# Antibody side chains against a biotin carboxylase N-terminal domain

The site on this biotin carboxylase N-terminal domain-containing protein from Bacillota posed a problem of fit: how could antibody loops cover helices rich in aliphatic and sulfur-containing side chains while accommodating the polar groups among them? All structures and binding outcomes here came from modelling the complex, and none was measured.

Target: MIHKLFVANRGEIALRILRTCREMGITCVIGYSKADKESLPVLLADEAVCIGDSLASDSYLNAGSIIQAACLCGCDAIHPGFGFLSENAEFARMVEACGLVFVGPRWQV

Starting Fv: VH: EVQLVESGAEVKKPGSSVKVSCKASGGTFSSLHLTWVRQAPGQGLEWVGGFFVFFGTANYAQKFQGRVTITADESTSTAYMELTSLTSEDTAVYYCARLPRPANLDEDPWGQGTLVTVSS VL: DIQLTQSPSSLSASVGDRVTITCQASQDIILRFNWYQQKPGKAPNLLIYDTSRLLTGVPSRFRGSGSGTDFTFTISSLQPEDIATYYCQQISLDSITFGQGTRLEIK

A model of the two together, with the target as the first chain:
Amino acid sequence: MIHKLFVANRGEIALRILRTCREMGITCVIGYSKADKESLPVLLADEAVCIGDSLASDSYLNAGSIIQAACLCGCDAIHPGFGFLSENAEFARMVEACGLVFVGPRWQV
Amino acid sequence: EVQLVESGAEVKKPGSSVKVSCKASGGTFSSLHLTWVRQAPGQGLEWVGGFFVFFGTANYAQKFQGRVTITADESTSTAYMELTSLTSEDTAVYYCARLPRPANLDEDPWGQGTLVTVSS
Amino acid sequence: DIQLTQSPSSLSASVGDRVTITCQASQDIILRFNWYQQKPGKAPNLLIYDTSRLLTGVPSRFRGSGSGTDFTFTISSLQPEDIATYYCQQISLDSITFGQGTRLEIK
């Protein structure tokens, strides 16, 4: 059972995951780039952490930064949302190799 | 279950360096996030640095920046902490430990500690 | 780095007493906050992780709470085997910091 989920996405995608986590009683940590610090998901999140600079390559596409932040936050799972690393098989493998659950995009209804 | 076994006690002279090993068994080495913590005699716990084995990345406490290097050898499942330019203030027991895992934690493995004594 | 200050530095209490140790951070703790017990000659043992969660096998007399900069560790009814030094710990993206420790003795 997932107790704490790291969300590696932004905007409406992150908001939908946050809402689902609250309905399920799951603590949600929003990972955000510097450009998204004042975004609605970050303001509404249970916890939020900066994962990198404003470019997606420095943040939402940075597998190492995402996984290491999730571990340090005490998350047991990562949800990439849609886009970015969501369909990257190597990312999913890295997440699982580090002892975390990879939550794929189809998990969202 | 993960077990961590450290190298034996060392006696060093000021200005020299020491390299403490931490051999892991009972789990997947590449999934470990290791920390190094020291404790001077009669003193509290002090974080030295950490190492994410999968990524090969280290981070160090500011106090030790420039003097400490943490590495790992996946073929032997062993991590290493090297501290240079030793002074008597570096005399301590050096522990390796696993970073506390996310939720449902039922174990917290620490090495037995390595005493490093720095004296002339 | 985040500084953690424990209070008190040492204390003596009787068996059955409620013991309270506090830890104050120099800035808000936004990731993880833990409590360790260390007995003489032994490595530290994790008791409480993520503010209030007990490690498996830790007796229910141990409790943790807090948020922001203020964290509290409580033993509801002190037992003889609880003689130890207790440390708070924070984990952030950049560093791990421990409090200076609280030495607990039985009167």

H: and L: mark the antibody's heavy and light chains, each numbered sequentially, and unprefixed residues belong to the target. Each mutant was built on and compared with the incumbent, the best design up to that point.

## Mutant 1

H:F52->W, H:P102->N and L:S92->A were predicted to be very damaging. H:F52 had rested on Q68, C71 and L72, H:P102 had met G74, and L:S92 had grazed L72. No reliable complex emerged. The larger indole may have crowded the helix, although blame could not be assigned.

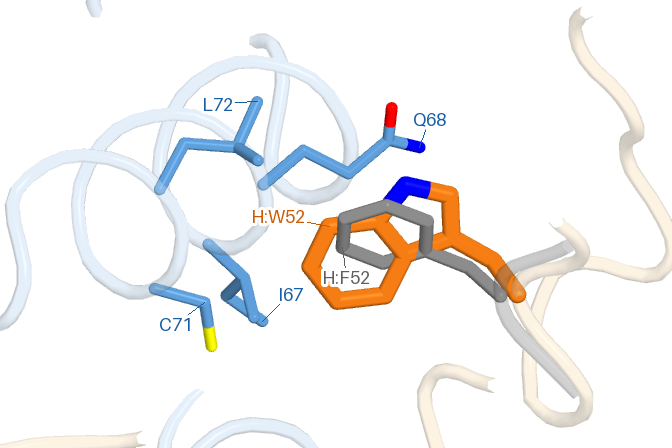
H:F52->W near Q68, C71 and L72, with the old side chain gray, the new one orange and target residues blue. Throughout, dashed lines are the polar contacts of just the one model drawn; the discussion ignores those that don't recur across predictions.

## Mutant 2

The calculation strongly disfavored H:F54->N, H:F55->I and L:L93->E. The CDR-H2 phenylalanines had covered a patch including I67, M94 and C98, while L:L93 had lain against A69 and L72. Bringing an amide and a charge to these nonpolar surfaces plausibly explained why the antibody could not be placed with confidence.

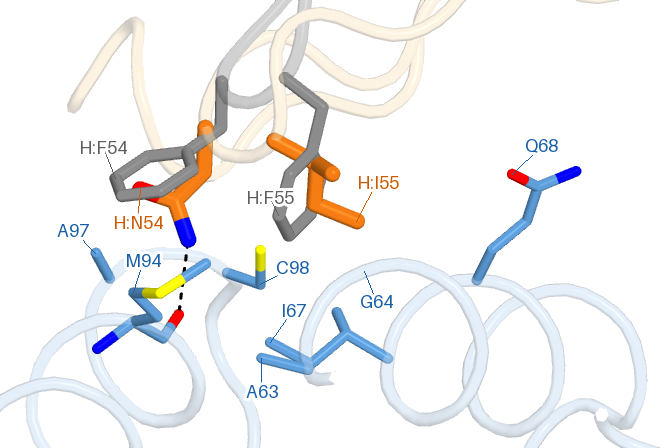
H:F54->N and H:F55->I beside I67, Q68, M94 and C98.

## Mutant 3

H:L99->V with L:L93->Y ranked far worse, leaving the binding mode uncertain. Both leucines had touched L72. Since one side chain shrank while the other became a bulky phenol, a mismatch of shape seemed possible.

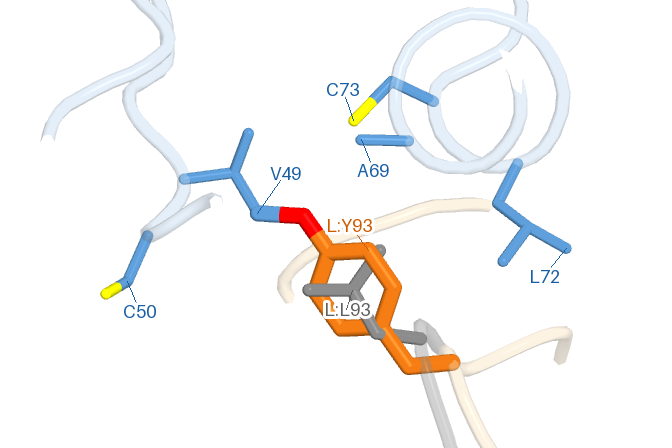
L:L93->Y near V49, A69 and L72.

## Mutant 4

H:F52->T and H:L99->Y were predicted to diminish binding sharply, and no dependable pose was found. Both original residues had bordered L72. Threonine probably offered too little surface to replace the ring, and the tyrosine's effect could not be separated.

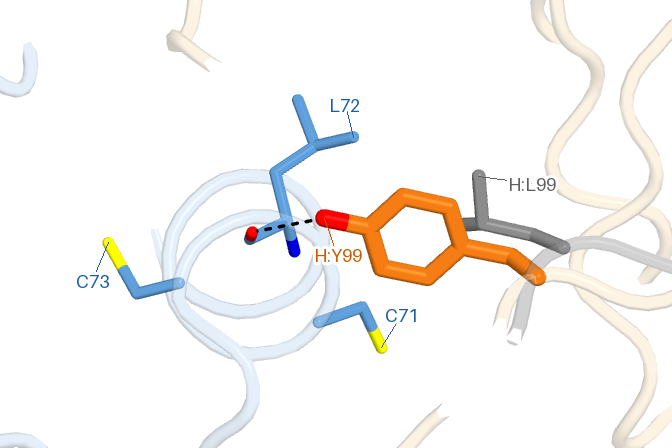
H:L99->Y beside C71, L72 and C73.

## Mutant 5

H:F55->L was predicted to be tolerated, ranking about level with the incumbent, and was not adopted. Leucine kept the contacts with G64, I67, Q68 and C98 but lost M94. An aliphatic side chain apparently served here about as well as a ring.

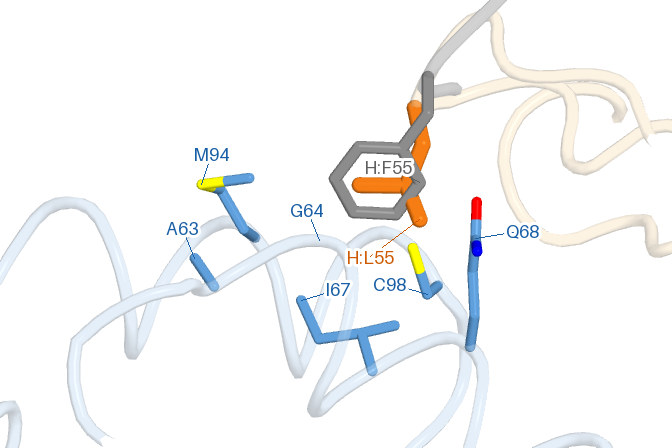
H:F55->L among G64, I67, Q68, M94 and C98.

## Mutant 6

H:S31->L, H:F52->K and H:P102->K ranked much worse. The original residues had touched C98, the Q68/C71/L72 surface and G74, respectively, but the mutant had no trustworthy placement. Burying lysine is costly, which may have mattered where the phenyl ring had sat.

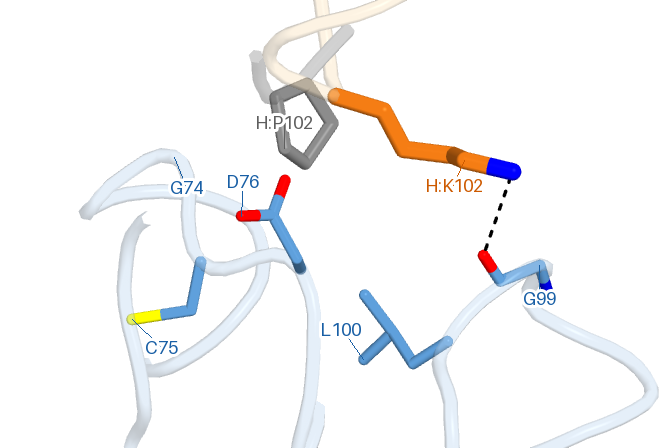
H:P102->K near G74, C75 and D76.

## Mutant 7

H:L99->G, H:P102->L and L:I91->V left the ranking essentially unchanged, so the incumbent stayed. Glycine gave up the L72 contact, leucine met G74 as proline had, and valine, like isoleucine, only brushed L72. The H:L99 side chain therefore looked dispensable, at least in this combination.

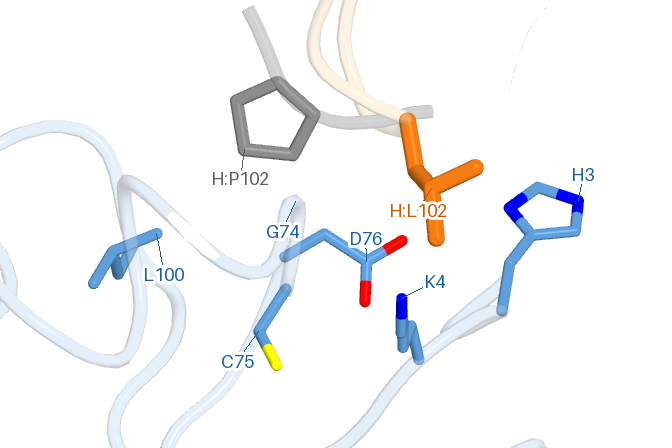
H:P102->L near G74, C75 and D76.

## Mutant 8

H:S31->N, H:F52->Q and H:F54->Y were heavily disfavored by the calculation, which yielded no convincing complex. All three positions had lain against the helices, with H:S31 and H:F54 sharing C98. Exchanging the H:F52 ring for a polar amide was one plausible cause.

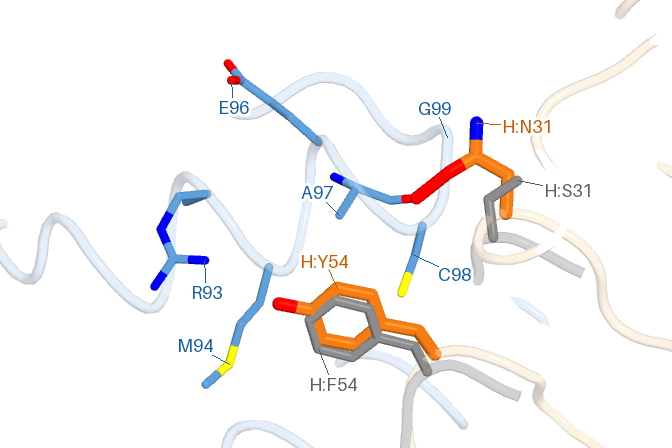
H:F54->Y and H:S31->N near M94, A97 and C98.

## Mutant 9

H:F54->Y with L:R53->Y was predicted to be advantageous and became the incumbent. H:Y54 preserved the ring's packing on M94, A97 and C98, suggesting that it had not by itself spoiled mutant 8. Neither residue at L:53 engaged the target consistently, so the contacts did not explain the gain.

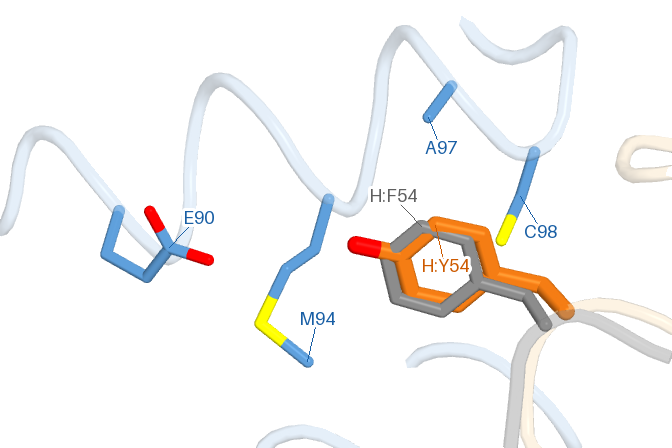
H:F54->Y beside M94, A97 and C98.

## Mutant 10

H:F52->T alone ranked far worse. In the incumbent, the phenyl ring had pressed on Q68, C71 and C98, whereas threonine scarcely reached Q68. This isolated change implied that broad packing at H:52 mattered, consistent with the losses in mutants 1, 4, 6 and 8.

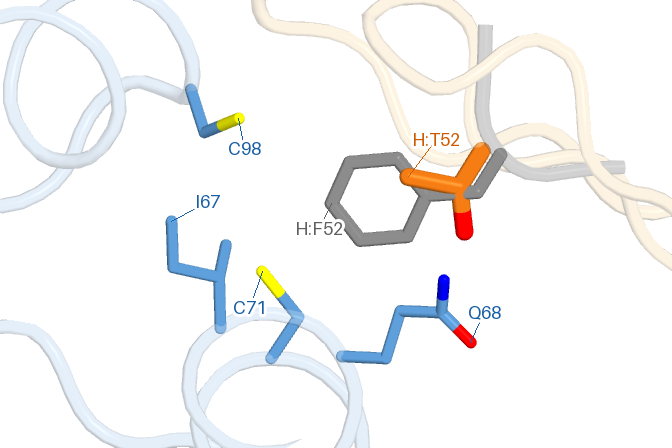
H:F52->T facing I67, Q68, C71 and C98.

## Mutant 11

L:I29->T was predicted to boost binding and was carried forward. Neither side chain made lasting target contact. Elsewhere, L:I91 gained packing on L72, H:L99 and L:L93 lost theirs, and a salt bridge between L:D50 and K4 disappeared. The benefit was presumably indirect, perhaps through a resettling of CDR-L1.

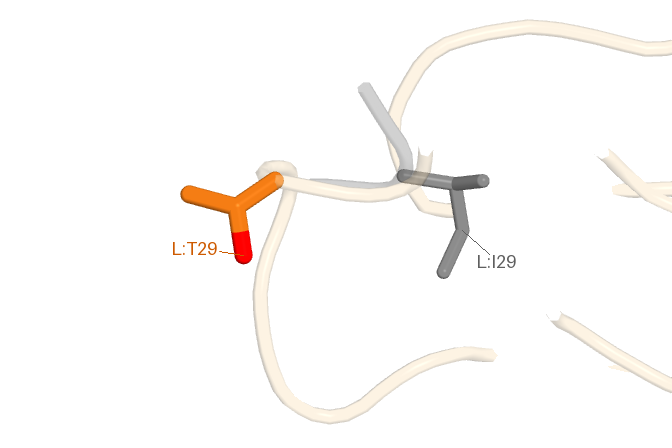
L:I29->T, with the old binder laid onto the new pose and no target residue close enough to draw.

## Mutant 12

The calculation favored H:L32->Y, H:F55->L and H:P100->F, and all three entered the incumbent. H:L55 held I67, Q68 and C98 but lost G64 and M94. H:32 and H:100 had no stable target contact before or after, while H:F52 regained L72 and H:H33 lost it. Because H:F55->L had been neutral earlier, the new aromatics may have helped by shaping the loops, though neither was tested alone.

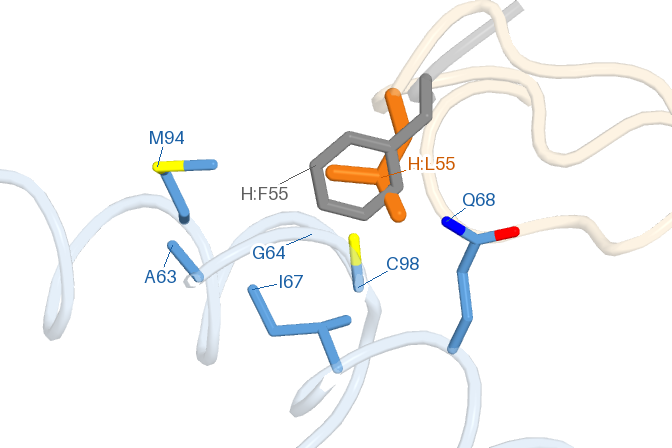
H:F55->L near I67, Q68 and C98.

## Mutant 13

H:S31->G with L:L31->S was predicted to be severely damaging. Glycine only skimmed A97 and C98, where serine had packed on C98. L:S31 retained C73 but lost the leucine's contacts with V49 and L72. Although H:H33 and L:L93 picked up L72, this evidently did not offset the thinner packing at the changed positions.

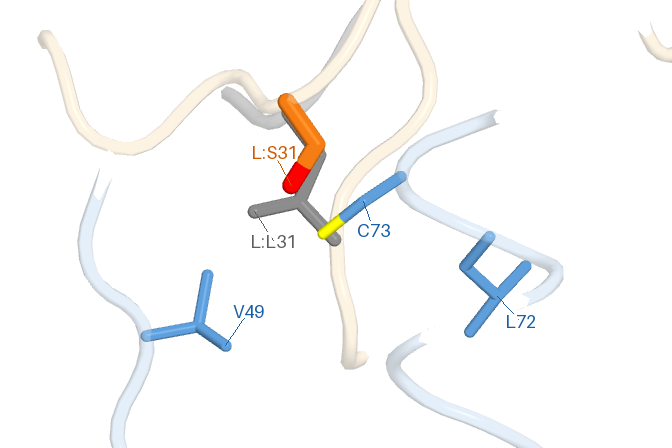
L:L31->S facing V49, L72 and C73.

## Mutant 14

H:S30->F, H:Y54->L and L:R32->F ranked much worse and produced no credible pose. H:S30 had just reached A97, H:Y54 had covered M94, A97 and C98, and L:R32 had lain along C73 and G74. Losing the flat ring or crowding the edge with new ones could have been responsible.

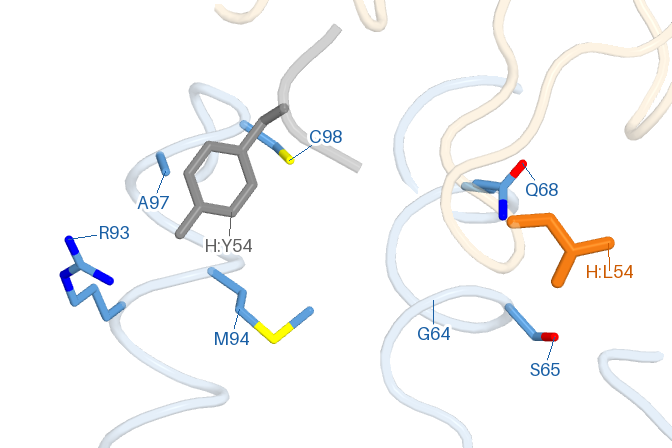
H:Y54->L near M94, A97 and C98, with the mutant laid onto the incumbent's pose.

## Mutant 15

H:R101->F, L:I91->Y and L:S92->V were strongly disfavored, and the modelled arrangement became unreliable. H:R101 had hydrogen-bonded to the backbone of C98 and G99, which a phenyl side chain cannot do. The larger CDR-L3 residues may also have crowded L72, which L:I91 had packed against and L:S92 had grazed.

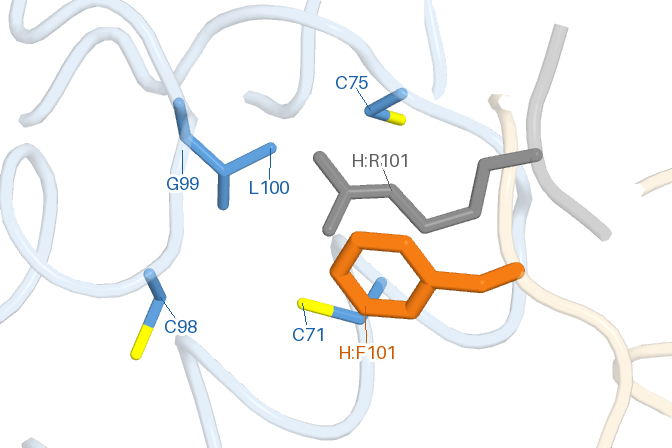
H:R101->F near C98, G99 and L100.

## Mutant 16

H:S30->A, H:S31->E and H:L55->G were predicted to diminish binding greatly. The light touch on A97 at H:30, the C98 contact at H:31 and the packing on I67, Q68 and C98 at H:55 all vanished. The pose shifted, and H:R101 lost its hydrogen bond to C98. Removing leucine while placing a charge beside this nonpolar patch probably loosened the fit.

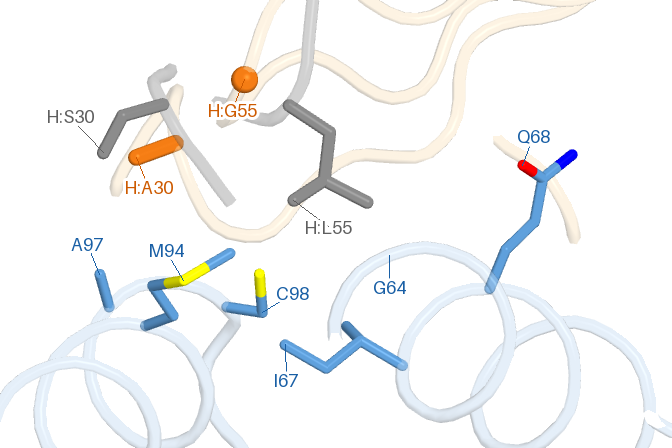
H:L55->G and H:S30->A near I67, Q68, A97 and C98.

## The resulting design

Mutant 12 was the overall best, ranking far above the start with a confidently predicted interface. It carried H:L32->Y, H:F54->Y, H:F55->L, H:P100->F, L:I29->T and L:R53->Y.

Final Fv: VH: EVQLVESGAEVKKPGSSVKVSCKASGGTFSSYHLTWVRQAPGQGLEWVGGFFVYLGTANYAQKFQGRVTITADESTSTAYMELTSLTSEDTAVYYCARLFRPANLDEDPWGQGTLVTVSS VL: DIQLTQSPSSLSASVGDRVTITCQASQDTILRFNWYQQKPGKAPNLLIYDTSYLLTGVPSRFRGSGSGTDFTFTISSLQPEDIATYYCQQISLDSITFGQGTRLEIK

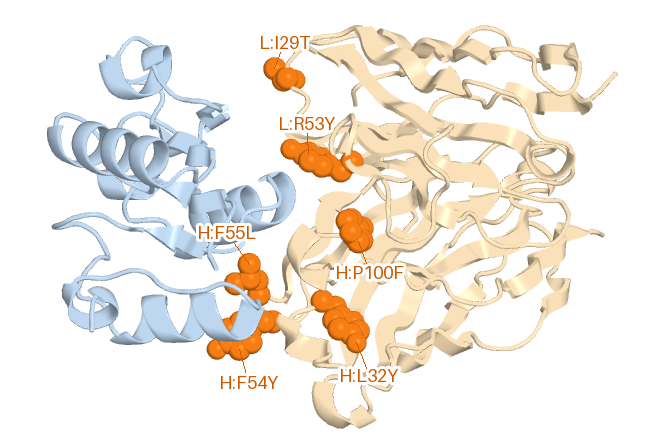
The final complex, with the target pale blue, the binder pale orange and side chains differing from the start as orange spheres.

## What the predictions favored at this site

The predictions favored a nonpolar core in CDR-H2: phenylalanine at H:52 over Q68, C71 and L72, an aromatic ring at H:54 over M94, A97 and C98, and leucine or phenylalanine at H:55 against I67. Only H:52 and H:55 were probed singly, so the other preferences were less certain.

Around that core, the best model placed a small serine at H:31 against C98, hydrogen bonds from H:T57 to Q68 and from H:R101 to the C98/G99 backbone, and H:P102 and L:R32 on G74. Aliphatic L:L31, L:I91 and L:L93 together covered V49, A69, L72 and C73.

The calculations argued against replacing H:F52, and against combinations that stripped away nonpolar packing, brought charges onto it or added bulk around L72. Every gain included a change without steady target contact, so supporting loop positions also appeared worth varying while the core was preserved.